Scientist: The target is a bacterial carboxymuconolactone decarboxylase-like domain-containing protein, with this sequence: MTQDARPSGASIRQRVFGEANVQRKAPGDPFLAPFFETAIEHVWGGVWNRPGLELKYRSLVVVSVLAAIGQNEELKTHLRGALNLGWTADELREALLQISGYAGFPAAHEALRVLSEIVTQR

The starting binder is a nanobody, numbered sequentially along its chain: ELQLVESGGGLVQAGGSLTVSCAASGFELRYYGMGWSRQAPGKERELVAYIKNKDFISYEDTVKGRFTISRDNAKNTLYLQMNSLKPEDTAMYYCARGLGTPGDGNYWGQGTQVTVSG

Backbone model:
């Protein structure tokens, strides 16, 4: 059930990633449509849409978790979102360095490499 | 091949205005905090203005209200608009990625000279 006064999950997702990042994504696999519909409704419309923590800081939590668990494709997407929300590459580098003491150096190294690809890539 | 190239300096009368520019290549400005530093003869280089994003811009106390840092991400160019210039603003002006630390500072280029007369 969507709340009448709150933005839709789709609109929150667009705010996080920005129009350019949304348009960059390839069309979704139709087999996965129920998964993406569920994510839009529950993750974006149910959690990201909550007051009490600004989108910028929610994004930093997400980047940190994805880095720690090694989900690098989702990490790349959310690092682009974090940059869109106003984090600098230097700040995200510090955040990914920070996880090394808690998730290990290999996880931090992979995450830093993903960030480097985004900010130095052609 | 990271490069920062300053331009737009010159001679200006006290009270006048001048805009200096910094063209960046080898990286995209939008991903980094950027700053302007200046160095007068016989003095240490000092940070003048810094922009992290639209919500974080800071200035050295003596230039507040007179100088405005900005950037154009499409042109990959950083700007410093200098108004109400004073003779003590005379210096070589350098742009830098970050706060001008030694790791970034070796890419100062040659800077652009601003000379304020009168």
């Amino acid at each position: 059930m969507t709340q009448d006064a709150r933005p839709s999950g789709a609109s929150i997702r667009q705010r996080v990633f920005g129009e350019a990042n949304v348009q960059r994504k390839a069309p979704g696999d139709p087999f996965l449509a129920p998964f993406f519909e569920t994510a839009i409704e529950h993750v974006w419309g149910g959690v990201w849409n909550r007051p009490g923590l600004e989108l910028k800081y929610r994004s930093l939590v997400v980047v940190s978790v994805l880095a720690a668990i090694g989900q690098n494709e989702e990490l790349k997407t959310h690092l682009r979102g974090a940059l869109n929300l106003g984090w600098t590459a230097d700040e995200l580098r510090e955040a990914l360095l920070q996880i090394s003491g808690y998730a290990g150096f290999p996880a931090a190294h992979e995450a830093l490499r993903v960030l480097s690809e985004i900010v130095t890539q052609r | 091949e990271l490069q920062l190239v300053e331009s737009g300096g010159g001679l200006v009368q006290a009270g006048g205005s001048l805009t200096v520019s910094c063209a960046a290549s080898g990286f995209e400005l939008r991903y980094y905090g950027m700053g302007w530093s200046r160095q007068a003869p016989g003095k240490e280089r000092e940070l003048v203005a810094y922009i992290k994003n639209k919500d974080f811009i800071s200035y050295e106390d003596t230039v507040k209200g007179r100088f405005t840092i900005s950037r154009d991400n499409a042109k990959n160019t950083l700007y410093l608009q200098m108004n109400s210039l004073k003779p003590e603003d005379t210096a070589m002006y350098y742009c830098a990625r970050g706060l001008g630390t030694p790791g970034d500072g070796n890419y100062w280029g040659q800077g652009t000279q601003v000379t304020v007369s009168g």

Colleague: All structures and outcomes here are computed predictions, with no experimental confirmation.

Scientist: What does G33D do in the binder's CDR1 loop?

Colleague: It is predicted to destabilize the complex. Binder Gly33 only grazes target Thr88, and with aspartate there the binder cannot be placed reliably. A negative charge may be unwelcome near a stretch of target that carries Asp90 and Glu91, though that is an inference. Glycine stays.

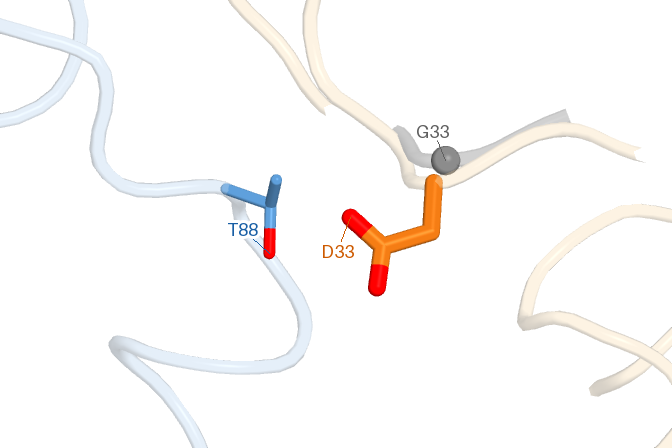
G33D beside target Thr88, with the old residue in gray, the new side chain in orange and the target in blue. Here and below, any dashes link polar atoms that lie close in one sampled model; only those that persist from model to model count as bonds in the text.

Scientist: What about changing the two preceding residues together, Y31N and Y32L?

Colleague: That variant ranks lower. In the parent sequence, Tyr31 rests against target Leu83 and Val119 and makes a backbone-to-backbone hydrogen bond with target Ala89, while binder Tyr32 lies on target Ala89 and Asp90. The variant has no dependable binding pose. Losing two broad rings probably costs packing surface, but the pair cannot show which loss matters more. Both tyrosines remain.

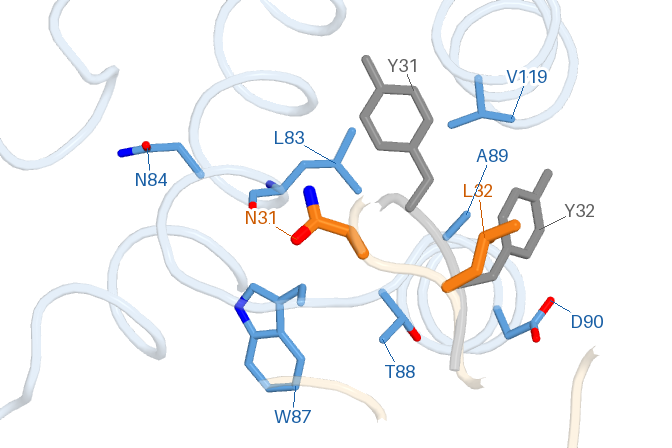
Y31N and Y32L laid onto the parent's pose, with target residues including Leu83, Ala89, Asp90 and Val119.

Scientist: And Y32R on its own?

Colleague: The calculation disfavors it, so it is dropped. Arginine might look like a partner for target Asp90, but the tyrosine's contacts with Ala89 and Asp90 give way to an uncertain placement. A flexible, charged chain seems a poor substitute for a flat ring here.

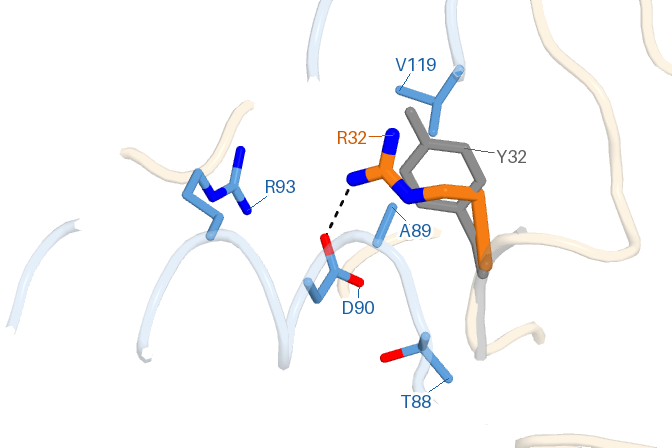
Y32R with target Thr88, Ala89, Asp90, Arg93 and Val119.

Scientist: How does Y31N fare alongside K52N in CDR2?

Colleague: Predicted affinity decreases. Binder Lys52 lies against target Thr88 and Glu91 and forms a salt bridge with that glutamate, despite the nearby positive charge of target Lys56. A short, neutral asparagine cannot make that bridge, and Y31N also removes the ring from target Leu83 and Val119. No clear pose emerges, and either change could be responsible. Neither is kept.

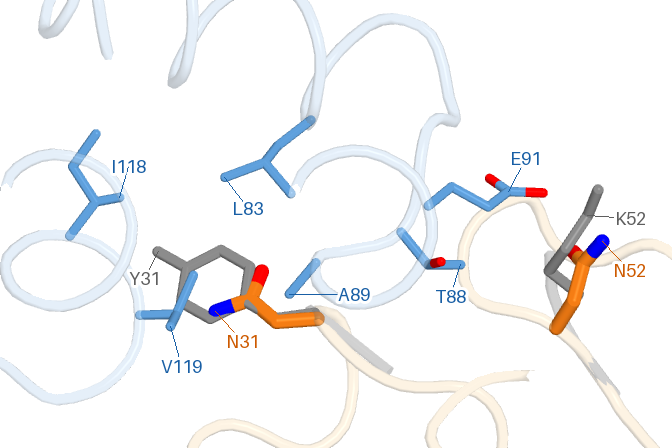
Y31N and K52N laid onto the parent's pose, with target residues including Leu83, Thr88, Glu91 and Val119.

Scientist: What happens with D104T in CDR3?

Colleague: The predicted effect is positive, and Thr104 enters the parent sequence. Binder Asp104 has no persistent contact with the target, whereas threonine brushes target Asp90, Arg93 and Glu94. Such light contacts explain little alone. Two of those three residues are acidic, so the benefit may come from removing a negative charge near them.

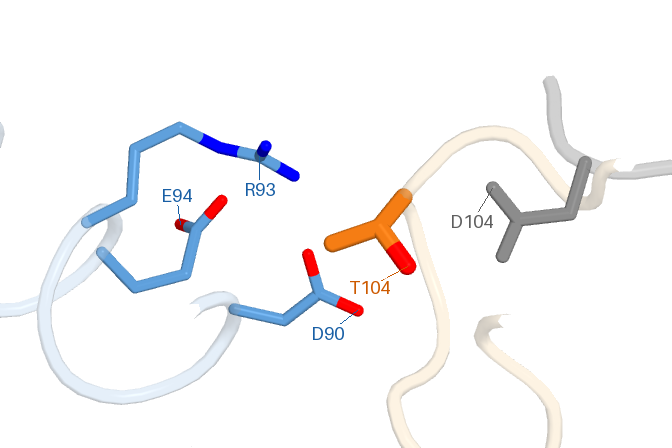
D104T, with the old binder laid onto the new pose, beside target Asp90, Arg93 and Glu94.

Scientist: With Thr104 in place, what does Y32R do?

Colleague: It ranks far lower than the updated parent sequence. The ring's packing on target Ala89 and Asp90 is again lost, with no trustworthy arrangement to replace it. The CDR3 change evidently does not make arginine acceptable, and Tyr32 stays.

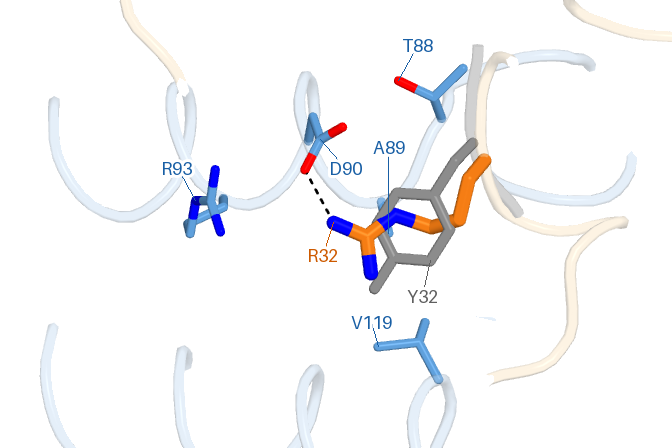
Y32R shown against target Thr88, Ala89, Asp90, Arg93 and Val119.

Scientist: How about Y31V in CDR1?

Colleague: It is predicted to destabilize the complex greatly and is set aside. Valine is hydrophobic, like target Leu83 and Val119, but it is much shorter than the tyrosine that contacts them, and the binder's position becomes uncertain. It probably cannot span these two helical residues.

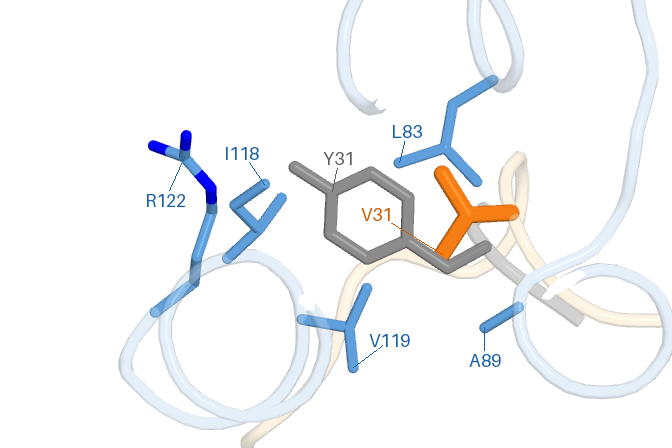
Y31V with target Leu83, Ala89, Ile118, Val119 and Arg122.

Scientist: And leucine at the same position, Y31L?

Colleague: That is strongly disfavored too. Leucine reaches farther than valine, yet it yields no reliable pose either. The parent's hydrogen bond to target Ala89 uses only backbone atoms, so I infer that the tyrosine's size and flat shape matter, covering Leu83 and Val119 and perhaps holding that backbone in position. Tyr31 is retained.

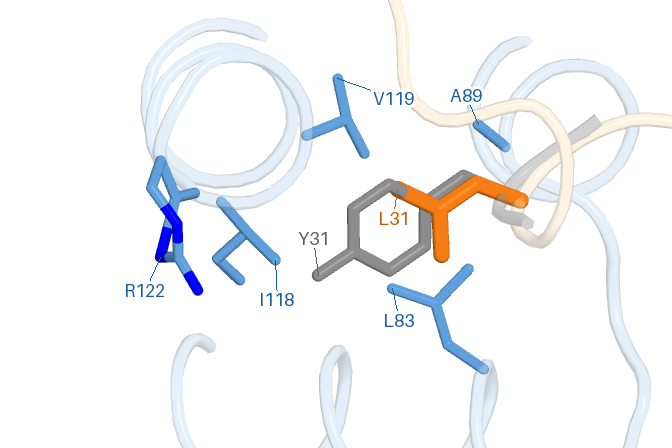
Y31L with target Leu83, Ala89, Ile118, Val119 and Arg122.

Scientist: Back in CDR3, what is the effect of T104G?

Colleague: Predicted affinity is about the same, and the parent sequence keeps Thr104. Glycine gives up the faint contacts with target Asp90, Arg93 and Glu94, while elsewhere binder Glu28 comes to rest on target Gln121. Since glycine does about as well as threonine, the advantage of D104T probably lies mostly in removing aspartate.

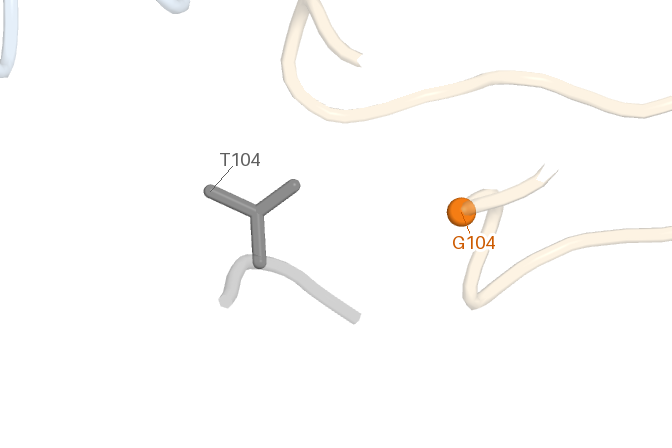
T104G, with the old binder laid onto the new pose and no target residue close enough to be drawn.

Scientist: What does N53Q do in CDR2?

Colleague: Its predicted effect is negative. Binder Asn53 hydrogen-bonds to the backbone of Gly86 in a target loop. Glutamine still lies against Gly86 but loses that bond. It has the same amide on a chain one carbon longer, which suggests that reach matters here. Asn53 stays.

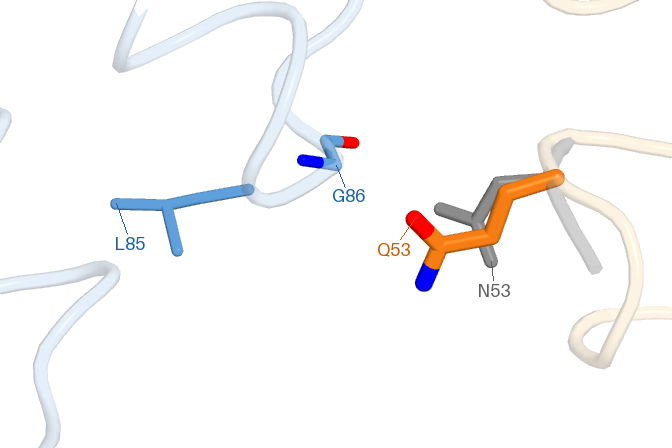
N53Q beside target Leu85 and Gly86.

Scientist: What about Y31P with G33L, both in CDR1?

Colleague: Predicted affinity decreases sharply, and neither change carries forward. Proline removes the aromatic ring from target Leu83 and Val119 and constrains the backbone that bonds to target Ala89. Leucine adds bulk where glycine just meets target Thr88. With two changes and no dependable pose, their shares of the loss cannot be separated.

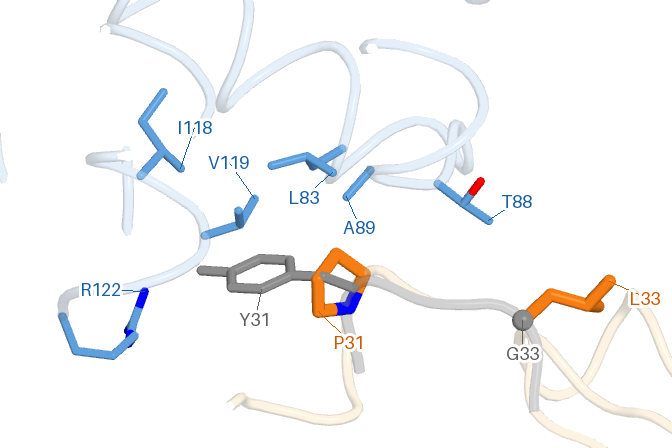
Y31P and G33L laid onto the parent's pose, with target residues including Leu83, Thr88, Ala89 and Val119.

Scientist: How does Y32V compare with the parent sequence?

Colleague: It ranks much lower and is discarded. The binder no longer settles into a clear position, and a small, branched valine probably cannot cover target Ala89 and Asp90 as tyrosine does. Together with the arginine variants, this points toward a need for the ring.

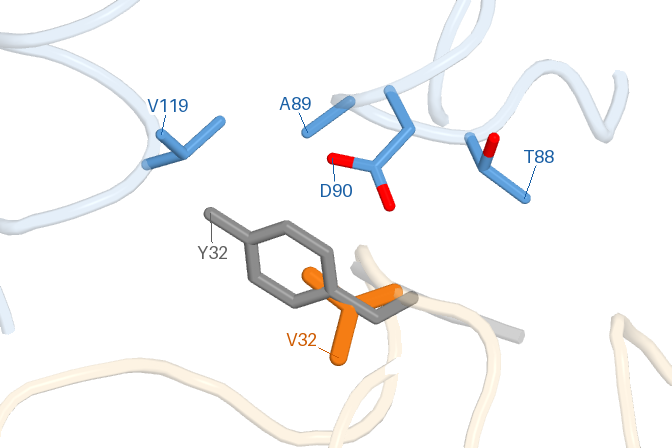
Y32V with target Thr88, Ala89, Asp90 and Val119.

Scientist: And E28I with Y32F, in the same loop?

Colleague: The pair is predicted to stabilize the complex, and both join the parent sequence. Binder Glu28 lies against target Arg122 and forms a salt bridge with it. Ile28 trades that for packing on target Val119 and a hydrogen bond between their backbones. Binder Phe32 keeps the contacts with target Ala89 and Asp90 and also reaches Val119. More nonpolar surface around that valine plausibly outweighs the lost salt bridge, although neither change can be credited alone.

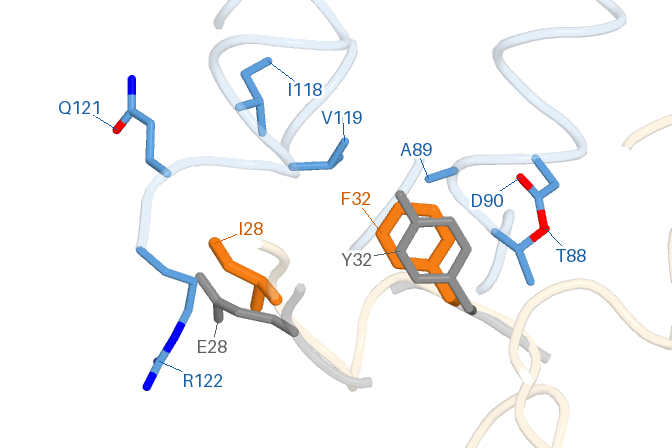
E28I and Y32F with target residues including Ala89, Asp90, Val119 and Arg122.

Scientist: What happens with N53D in CDR2?

Colleague: It is disfavored by the calculation, so asparagine remains. Aspartate is nearly the same size, but it only skims target Gly86 and loses the hydrogen bond to its backbone. Asparagine can donate a hydrogen bond and charged aspartate cannot. Taken with N53Q, this suggests that the site needs a donor of a particular length.

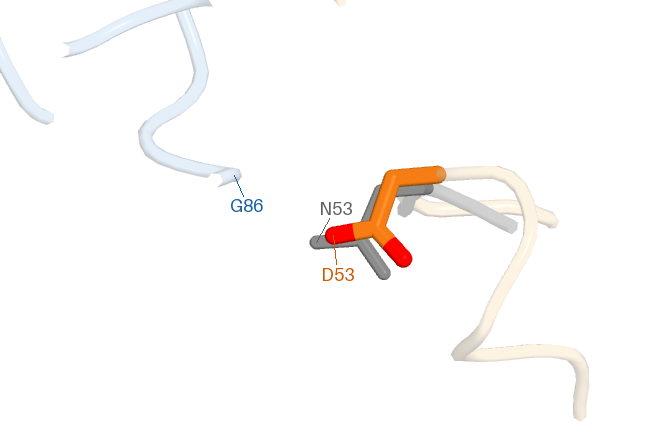
N53D beside target Gly86.

Scientist: What about G105R in CDR3?

Colleague: Predicted affinity increases, and Arg105 is carried forward. Neither glycine nor arginine makes a lasting contact with the target at this position, so the contacts do not explain the gain.

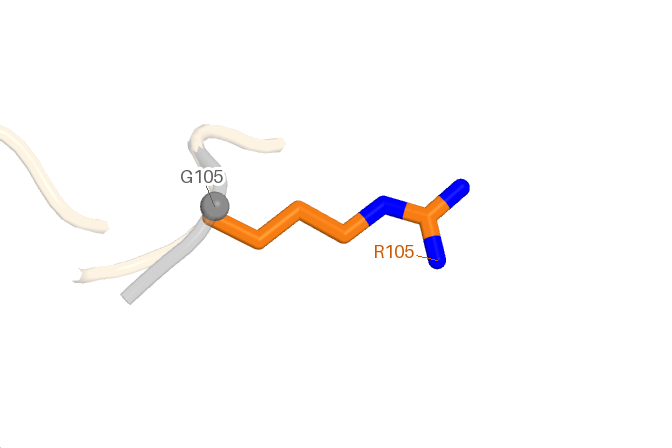
G105R, with no target residue close enough to be drawn.

Scientist: How do G26D and G33Q behave together in CDR1?

Colleague: The predicted effect is roughly neutral, and the parent sequence stays as it is. Binder Asp26 keeps the backbone-to-backbone hydrogen bond with target Gln121 but lacks a second bond that Gly26 makes to that residue. Binder Gln33 grazes target Thr88 much as glycine does. Elsewhere, binder Arg97 is no longer near the like charge of target Arg93, so small gains and losses may cancel. The apparent room for glutamine hints that G33D suffers more from charge than from size, though the backgrounds differ.

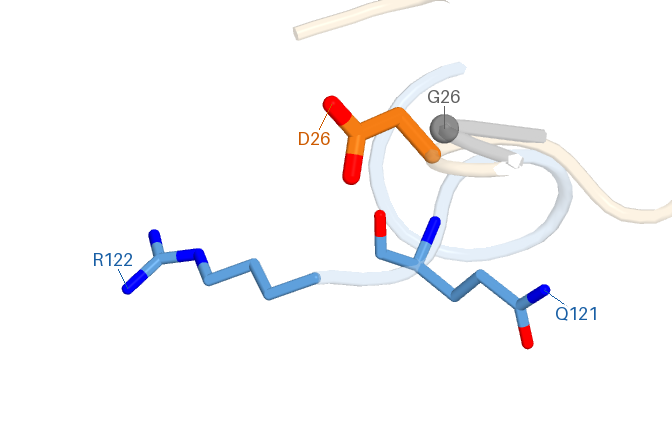
G26D with target Gln121 and Arg122.

Scientist: What does N53Q do when paired with T101R in CDR3?

Colleague: That variant ranks far lower and is not adopted. Binder Gln53 lies against target Gly86 and Thr88, and its hydrogen bond goes to the backbone of target Trp87 instead of Gly86. Binder Arg101 loses the packing that threonine has on target Asp90. Binder Arg97 gains a salt bridge with Asp90, but binder Gly26 loses its backbone pairing with target Gln121. The new bonds apparently do not make up for the old contacts. N53Q is already unfavorable alone in an earlier parent sequence, and the share due to T101R is unknown.

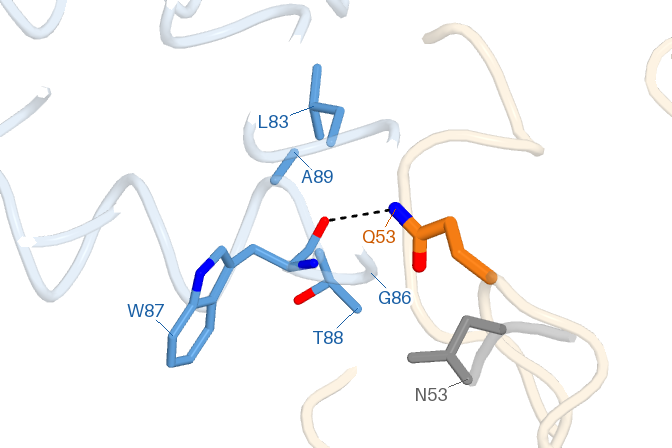
N53Q with target Leu83, Gly86, Trp87, Thr88 and Ala89.

Scientist: Which variant ranks highest overall?

Colleague: The one carrying E28I, Y32F, D104T and G105R. It ranks far higher than the starting binder, and its interface is predicted with confidence. Its sequence is: ELQLVESGGGLVQAGGSLTVSCAASGFILRYFGMGWSRQAPGKERELVAYIKNKDFISYEDTVKGRFTISRDNAKNTLYLQMNSLKPEDTAMYYCARGLGTPGTRNYWGQGTQVTVSG

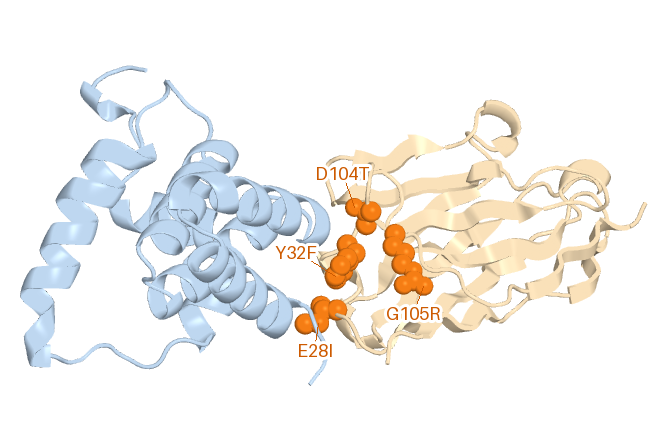
The whole final complex, with the target in pale blue, the binder in pale orange and the side chains that differ from the start as orange spheres.

Scientist: So what does this target want from a binder?

Colleague: The predictions favor a CDR1 that lays two aromatic rings on the target's helices. Binder Tyr31 covers target Leu83 and Val119, and binder Phe32 covers target Ala89, Asp90 and Val119. A nonpolar Ile28, favored together with Phe32, adds packing on that same valine. Backbone hydrogen bonds tie binder Gly26, Ile28 and Tyr31 to target Gln121, Val119 and Ala89, respectively.

In CDR2, they favor a short amide at position 53 to bond with the backbone of target Gly86. The top variant also retains Lys52 opposite target Glu91, although no variant isolates its contribution. In CDR3, binder Thr101 and Thr104 rest on target Asp90. An uncharged residue appears to suit position 104, and arginine is favored at 105 for reasons the contacts leave open.

The predictions argue against aliphatic replacements for either ring, arginine at binder position 32, aspartate at 33 or 104, and a longer or acidic side chain at 53.